Student: The target is a bacterial biotin/lipoyl attachment domain-containing protein, possibly just one domain of it. Its sequence is: MAQFTVVLPQYGMGMQDGEIVKWLKGPGDKVEEGENLVEVEAAKTTVEVPSPVSGTLLQIVAQEGETVDVRAPIAVIETG

The starting binder is a nanobody, numbered sequentially along its chain: EVQLVESGGGVVQPGGSLRLSCAASGFTFSIYDMYWYRQAAGIERELIASISDSGRAHYVDSVKGRFTISRDNSENTMYLQMNSLRAEDTGLYYCTADDARNLDAPYIQLAYWGQGTLVTVSS

The two are predicted to dock like this:
Amino acid sequence: MAQFTVVLPQYGMGMQDGEIVKWLKGPGDKVEEGENLVEVEAAKTTVEVPSPVSGTLLQIVAQEGETVDVRAPIAVIETG
Amino acid sequence: EVQLVESGGGVVQPGGSLRLSCAASGFTFSIYDMYWYRQAAGIERELIASISDSGRAHYVDSVKGRFTISRDNSENTMYLQMNSLRAEDTGLYYCTADDARNLDAPYIQLAYWGQGTLVTVSS
């Protein structure tokens, strides 16, 4: 089984960080590729971060209300 | 070839301290994000801390205030200072790395796992 560390990607030029607004999935939930995991607010715009893979959400790393940098880990997903 | 070698583990009493090292080679250390994971017997590895190529650190709640991640780019080495250790911190500690230049990547796949360094917290 492989573990994938989901990170906060840069959605727009100049974006440096985002705030975790709401987790849409919890640890133990099965997720499909493209399924939204979390709502993030950056530059007064809310975006939903999709799962990059199908698998099981093992760990929520960044909690609601937390501001995280681009490339910071936010979740761990296990496939396989 | 990429090599990551963990060291510094040992047996300590609750409340004790250890400092772990992760010596890196085979890549340009200064442009990589670095990570500490741990694995207790019978459970999946969990991420506990990360440090960016620029030195910005992130911790999971269970270790905040007790653990400090750091890096020394001149020595190609990352460290984890662990204070106020608890029995629940017992496990194998692993480091890994990811290239920091891909800002729009939504994930990293952690494929390089060494032997780890064992931390045992027991009275």

What site does it cover?

Tutor: It covers the target's strand from Gln3 to Val7, nonpolar residues such as Pro52, Val61 and Pro73, and the charged Asp69 and Arg71. All structures and binding effects here are computed predictions, with no experimental measurements behind them. Each variant alters the binder and is compared with the baseline, the best design so far.

Student: What does p.His58Trp/p.Asp99Tyr do? His58 in CDR2 grazes target Val68, and Asp99 in CDR3 has a backbone hydrogen bond with target Arg71.

Tutor: Predicted affinity falls sharply, and no reliable binding arrangement emerges. Added bulk or lost negative charge could be responsible, but the substitutions cannot be separated.

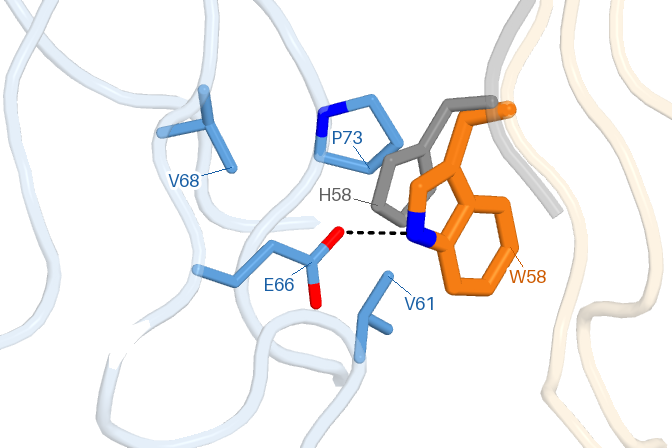
The p.His58Trp substitution, with the old side chain gray, the new one orange, and target Val61, Glu66, Val68 and Pro73 blue. Each close-up shows one of several predicted models, with close polar atoms joined by dashes; only those that persist from model to model count as bonds in the text.

Student: And p.His58Gln/p.Pro106Met? Besides His58, this changes Pro106 in CDR3, which pairs backbones with target Val7 and rests on target Pro52.

Tutor: Computed binding goes up, making this the baseline. Gln58 hydrogen-bonds to the backbone of target Pro73, while Met106 keeps proline's contacts and adds target Pro50. The polar amide, the longer nonpolar side chain, or both may account for the gain.

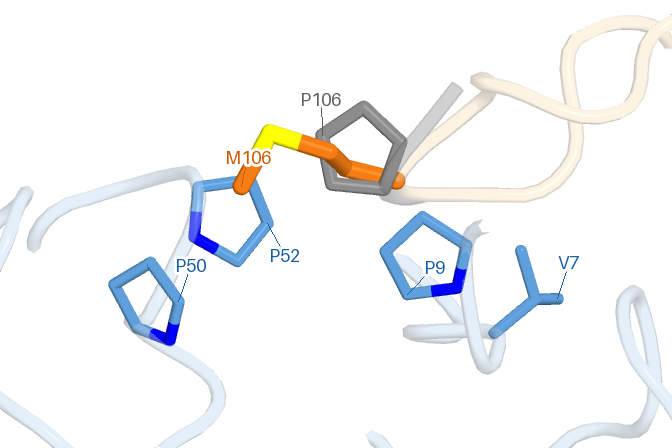
The p.Pro106Met substitution with target Val7, Pro9, Pro50 and Pro52.

Student: Asp104 in CDR3 only brushes target Pro9 and Gln10. What about p.Asp104Ser?

Tutor: It is expected to help and is carried forward. Ser104 touches the same residues just as lightly, and binder Ala100 loses its backbone hydrogen bond with target Arg71, so the contacts do not explain the improvement.

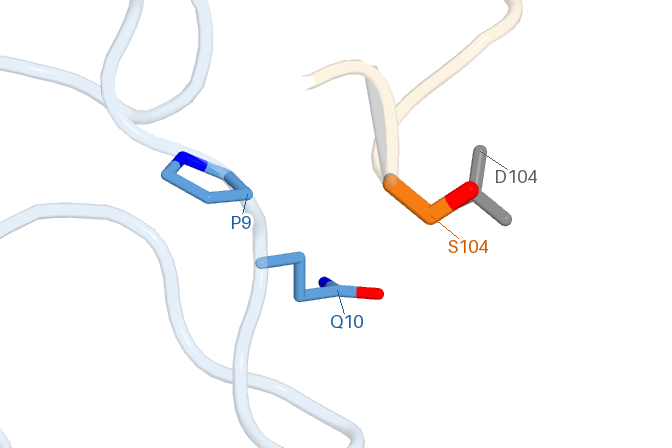
The p.Asp104Ser substitution beside target Pro9 and Gln10.

Student: How does p.Gln58His/p.Asn102Asp fare? Gln58 bonds to target Pro73, and Asn102 in CDR3 has a backbone hydrogen bond with target Arg71.

Tutor: Predicted affinity is about unchanged, so the baseline stays. His58 instead hydrogen-bonds to target Asp69 and lies against target Ala72, Asp102 keeps the backbone bond, and binder Glu44 stops packing against target Glu78. The gains and losses may cancel.

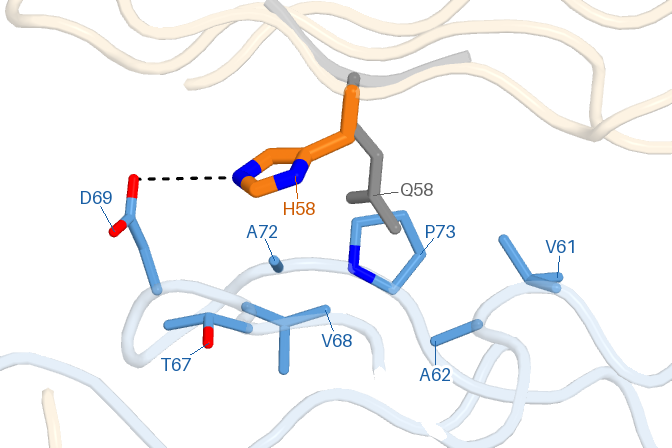
The p.Gln58His substitution with target Asp69, Ala72 and Pro73.

Student: Tyr107 in CDR3 sits against target Phe4 and Pro52. What happens with p.Tyr107Met?

Tutor: Computed binding goes down steeply, leaving no dependable pose. Methionine is also hydrophobic, so this lone substitution suggests that shape matters: a flat aromatic ring can stack against phenylalanine and proline as a flexible chain cannot.

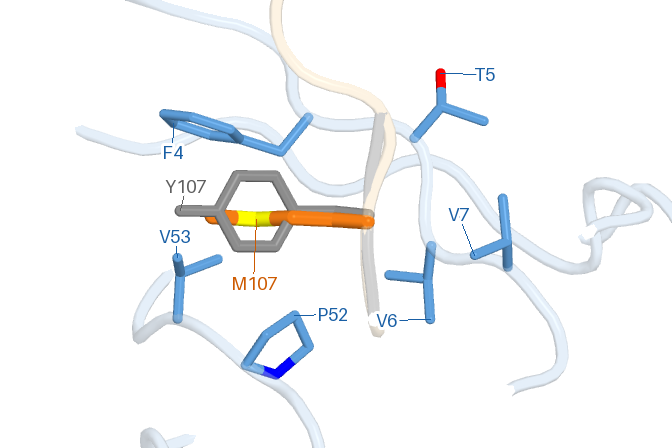
The p.Tyr107Met substitution among target Phe4, Val6 and Pro52.

Student: Consider p.Asp98Arg/p.Asp99Thr/p.Ile108Thr in CDR3. Asp98 and Asp99 meet target Arg71 through a salt bridge and a backbone bond, respectively. Ile108 pairs backbones with target Thr5 and leans on target Thr5 and Val7.

Tutor: This is expected to hurt badly, and the binder cannot be placed with confidence. Arg98 plausibly repels the target's arginine, though either threonine could contribute.

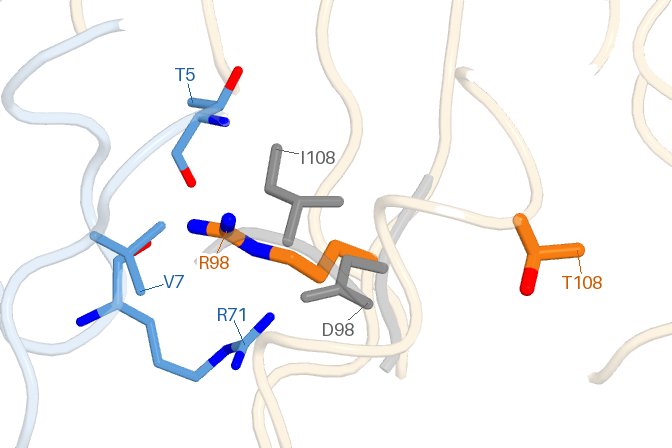
The p.Asp98Arg/p.Ile108Thr substitutions laid onto the baseline pose, with target Thr5, Val7 and Arg71.

Student: What about p.Gln58His/p.Ala105Ile? Gln58 bonds to target Pro73, while Ala105 in CDR3 skims target Val7, Leu8, Pro9 and Arg71.

Tutor: Predicted affinity falls a long way, with no trustworthy complex. Since His58 is tolerated alongside Asp102, suspicion rests on Ile105, whose branched side chain may not fit.

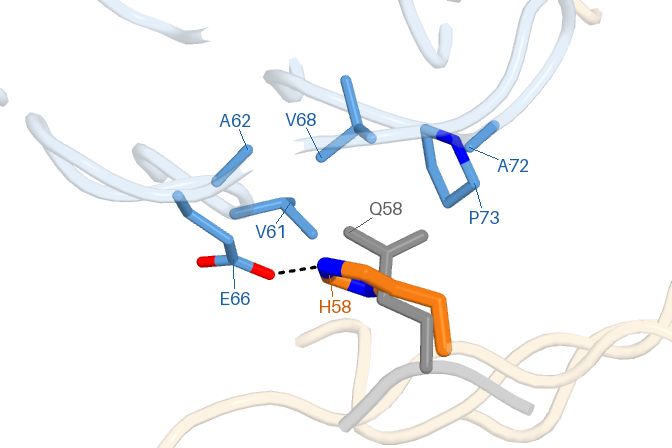
The p.Gln58His substitution near target Val68, Ala72 and Pro73.

Student: And p.Asn102Trp/p.Ala105Tyr? Asn102 has its backbone bond with target Arg71, which Ala105 lightly touches.

Tutor: Computed binding goes far down, and the pose is uncertain. Two large rings may crowd the loop around that arginine, although neither is tested alone.

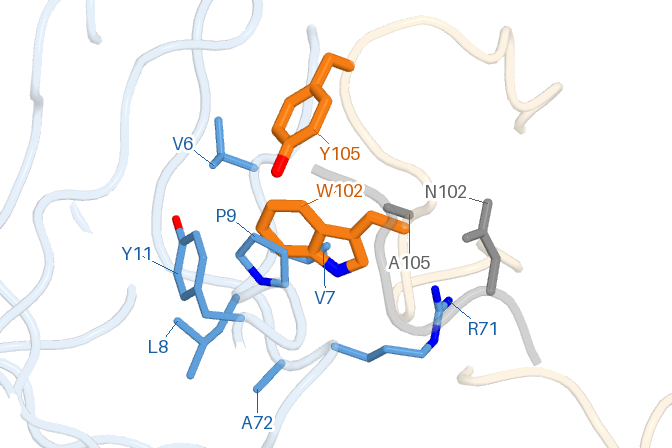
The p.Asn102Trp/p.Ala105Tyr substitutions overlaid on the baseline pose, with target Val7, Pro9 and Arg71.

Student: Tyr35 in CDR1 rests on target Pro73, whose backbone bonds to binder Gln58. What does p.Tyr35Glu/p.Gln58Asp do?

Tutor: It is expected to hurt greatly. No convincing arrangement appears, perhaps because acids are costly to bury against proline and aspartate cannot donate glutamine's hydrogen bond.

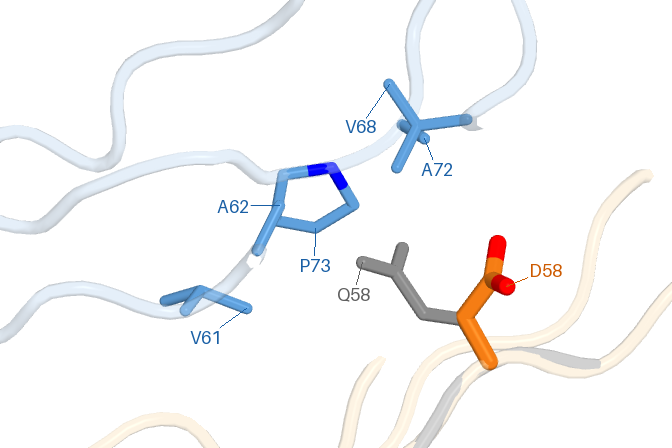
The p.Gln58Asp substitution laid onto the baseline pose, with target Val61, Val68 and Pro73.

Student: How about p.Gln58His/p.Arg101Ser/p.Met106Phe? Gln58 bonds to target Pro73, Arg101 in CDR3 has no lasting contact, and Met106 meets target Val7, Pro50 and Pro52.

Tutor: Predicted affinity falls heavily, without a reliable pose. Rigid phenylalanine may fit the target's prolines less well than methionine does, but its effect is not isolated.

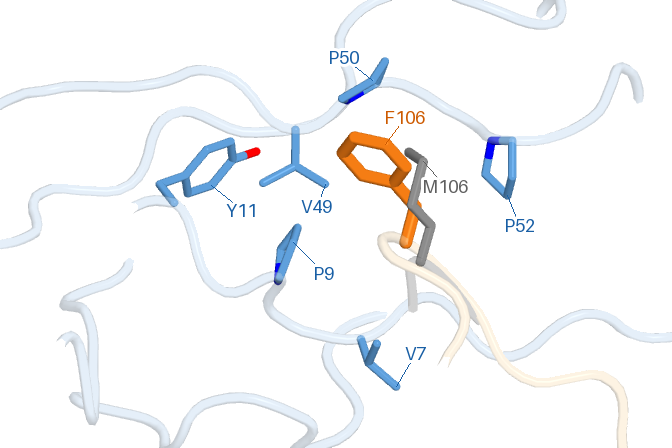
The p.Met106Phe substitution with target Val7, Pro9, Pro50 and Pro52.

Student: Take p.Arg56Glu/p.Gln58Asn/p.Ile108Pro. Arg56 in CDR2 forms a salt bridge with target Asp69, Gln58 bonds to target Pro73, and Ile108 pairs with target Thr5.

Tutor: Computed binding goes down sharply, and no clear placement emerges. Each substitution is a plausible cause: glutamate faces another acid, asparagine has less reach, and proline lacks the backbone NH used in strand pairing.

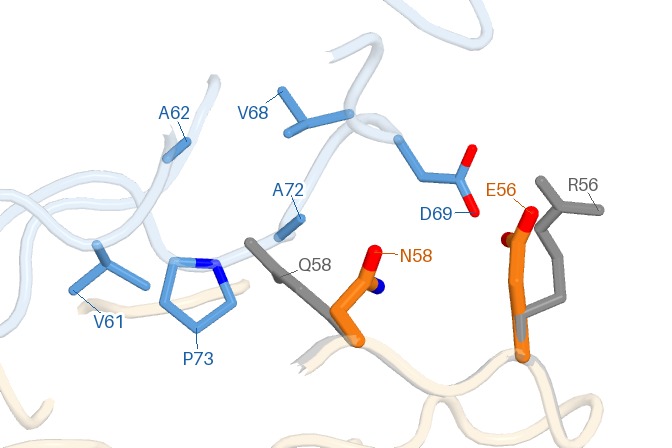
The p.Arg56Glu/p.Gln58Asn substitutions overlaid on the baseline pose, with target Asp69 and Pro73.

Student: What of p.Arg101Ser/p.Asn102Asp/p.Leu110Phe in CDR3? Arg101 and Leu110 lack consistent target contacts, and Asn102 has its backbone bond with target Arg71.

Tutor: Predicted affinity rises, and this becomes the baseline. Phe110 settles against target Thr5 as binder Ile108 gives up its packing there, and binder Gln109 gains contact with target Phe4. Asp102 keeps the backbone bond, while Ser101 has no regular partner. The new packing or a more negative loop near target Arg71 may help, but no single substitution can take the credit.

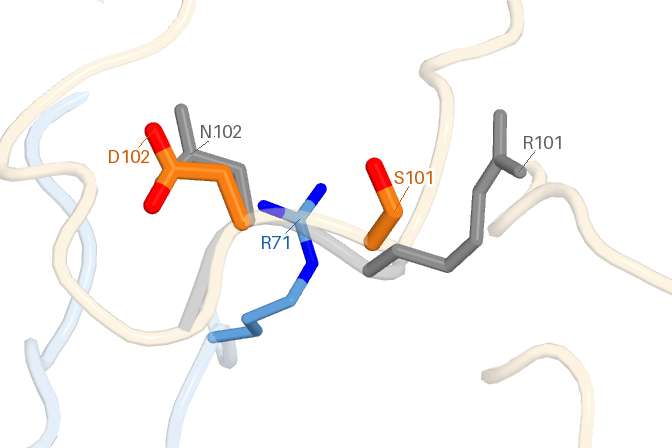
The p.Arg101Ser/p.Asn102Asp substitutions with target Arg71.

Student: And p.Tyr35Leu/p.Tyr107Ile? Tyr35 lies on target Pro73, and Tyr107 on target Phe4 and Pro52.

Tutor: The pair is expected to hurt severely and yields no credible pose. As with p.Tyr107Met, a nonaromatic side chain seems a poor replacement for the ring, though Leu35 may share the blame.

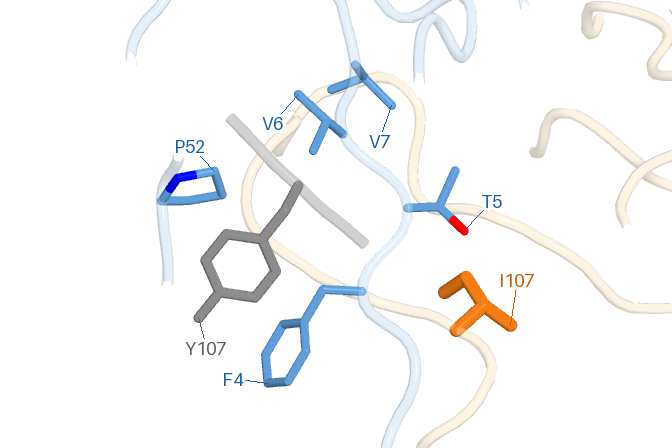
The p.Tyr107Ile substitution laid onto the baseline pose, with target Phe4 and Pro52.

Student: What follows from p.Ser50Trp/p.Ala105Tyr/p.Gln109Gly? Ser50 in CDR2 contacts target Pro73, Ala105 skims target Val7 to Pro9 and Arg71, and Gln109 rests on target Phe4.

Tutor: Computed binding goes down a great deal. Trp50 spreads over target Arg71, Ala72 and Pro73, but Tyr105 and Gly109 make only glancing contacts. Binder Ala100 gains contact with target Arg71, and binder Gln58 trades its hydrogen bond for packing on target Val68. The added bulk may disturb neighbours, while glycine may loosen the loop.

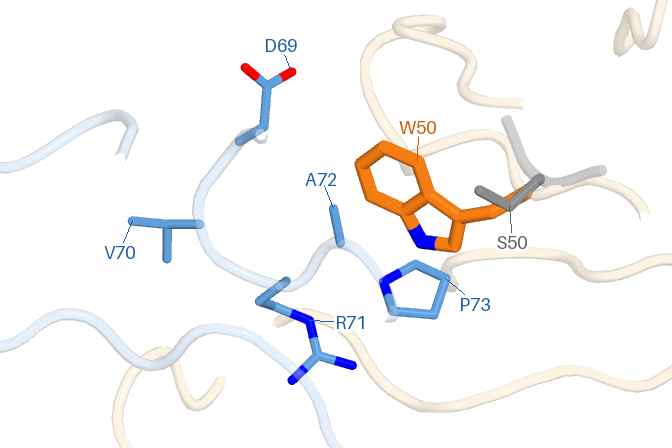
The p.Ser50Trp substitution with target Arg71, Ala72 and Pro73.

Student: Ser54 in CDR2 has no persistent target contact. What does p.Ser54Asp do?

Tutor: Predicted affinity falls. Asp54 has no persistent partner either, so the contacts leave this unexplained.

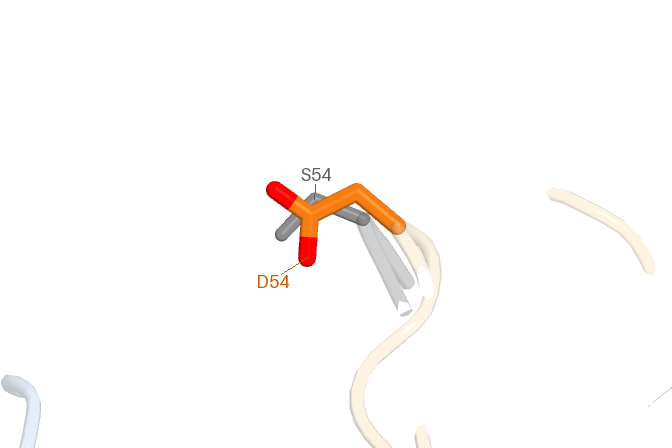
The p.Ser54Asp substitution, with no target residue close enough to be drawn.

Student: How does p.Gln58His/p.Ser104Phe/p.Met106Pro compare? Gln58 bonds to and rests on target Pro73, and Ser104 brushes target Pro9 and Gln10. Met106 pairs with target Val7 and now covers target Pro9, Pro50 and Pro52.

Tutor: It is expected to hurt substantially. His58 lies against target Val68, and Phe104 against target Gln10. Pro106 retains the backbone pairing but, of those target prolines, only Pro52. Undoing the earlier favourable pair probably contributes, though Phe104 may too.

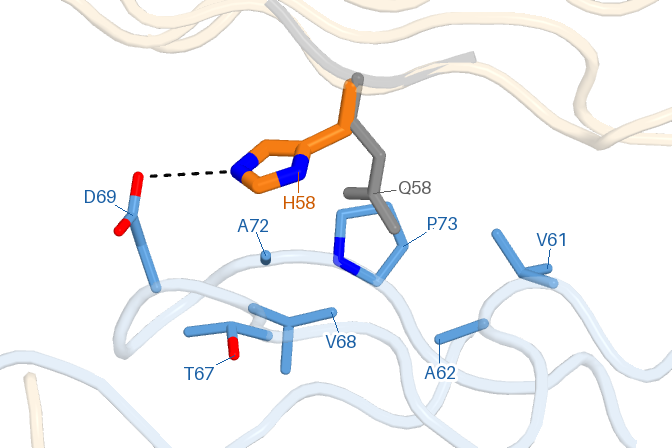
The p.Gln58His substitution among target Val68, Asp69 and Pro73.

Student: And p.Gln58His/p.Asp98Thr/p.Met106Ile? Gln58 and Met106 start with those same contacts, and Asp98 with its salt bridge to target Arg71.

Tutor: Computed binding goes down steeply. His58 meets target Val68, Thr98 has no stable contact, and Ile106 misses target Pro50. Target Arg71 exchanges its bonds with binder Asp99 and Asp102 for a salt bridge with binder Asp53 and a backbone bond with binder Ala100. The new partners apparently do not offset the combined losses.

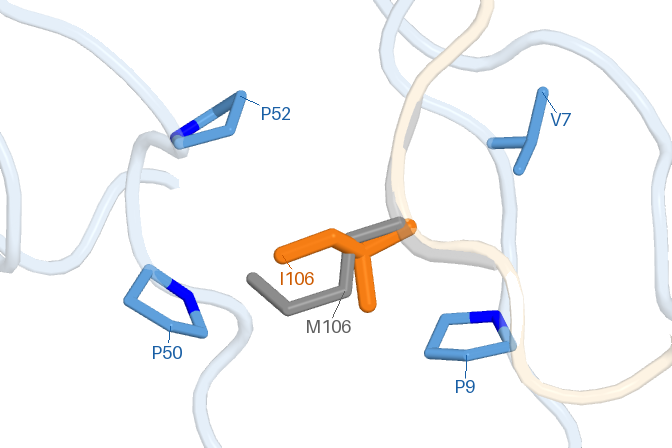
The p.Met106Ile substitution with target Val7, Pro9, Pro50 and Pro52.

Student: What about p.Gln58His/p.Asp98Gly/p.Gln109Glu? The old residues engage target Pro73, Arg71 and Phe4, respectively.

Tutor: Predicted affinity falls far below the baseline's. His58 rests on target Asp69 and Ala72, Glu109 keeps target Phe4, and Gly98 loses contact. Target Arg71 again gains binder Asp53 and loses its bonds with binder Asp99 and Asp102. The repetition suggests that Asp98 positions this arginine, although it is never changed alone.

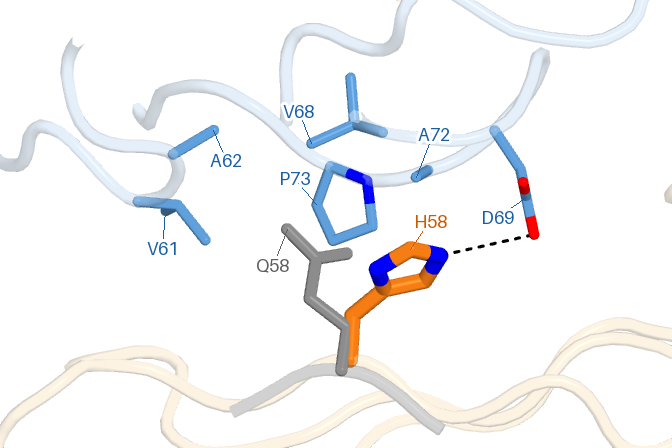
The p.Gln58His substitution beside target Asp69, Ala72 and Pro73.

Student: Which design is best overall?

Tutor: The one carrying p.His58Gln/p.Arg101Ser/p.Asn102Asp/p.Asp104Ser/p.Pro106Met/p.Leu110Phe. Its predicted affinity is far above the starting design's, and its interface is confidently modelled. Its sequence is: EVQLVESGGGVVQPGGSLRLSCAASGFTFSIYDMYWYRQAAGIERELIASISDSGRAQYVDSVKGRFTISRDNSENTMYLQMNSLRAEDTGLYYCTADDASDLSAMYIQFAYWGQGTLVTVSS

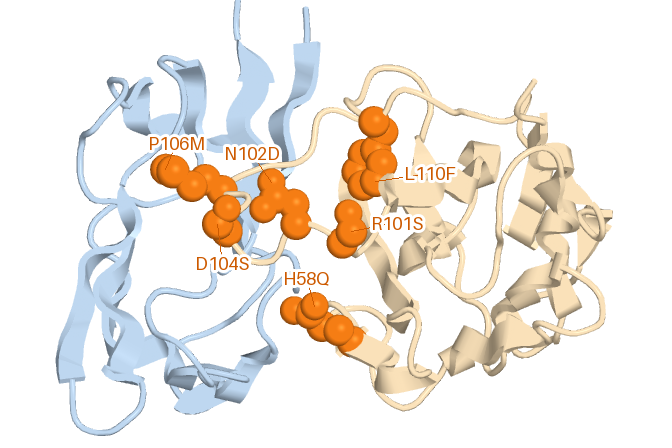
The whole final complex, with the target pale blue, the binder pale orange, and side chains that differ from the start as orange spheres.

Student: So what does this target want from a binder?

Tutor: The predictions favour a CDR3 whose Leu103, Met106 and Ile108 pair backbones with target Gln10, Val7 and Thr5. They also favour an aromatic Tyr107 against target Phe4 and Pro52, and a small, neutral Ser104 over aspartate, both supported by single substitutions. With evidence only from combinations, they favour a flexible, nonpolar Met106 across the target's prolines, an aromatic Phe110 on target Thr5, and Gln58's amide and Tyr35's ring at target Pro73.

The preferred charges are complementary: binder Asp33 and Asp98 face target Arg71, supported by backbone bonds from binder Asp99 and Asp102, while binder Arg56 faces target Asp69.

On the binder, the predictions argue against losing the ring at 107 or placing aspartate at 54. More tentatively, they discourage removing the acid at 98, reversing the charge at 56, adding bulk at 50 or 105, putting acids at 35 and 58, and interrupting the strand with proline at 108.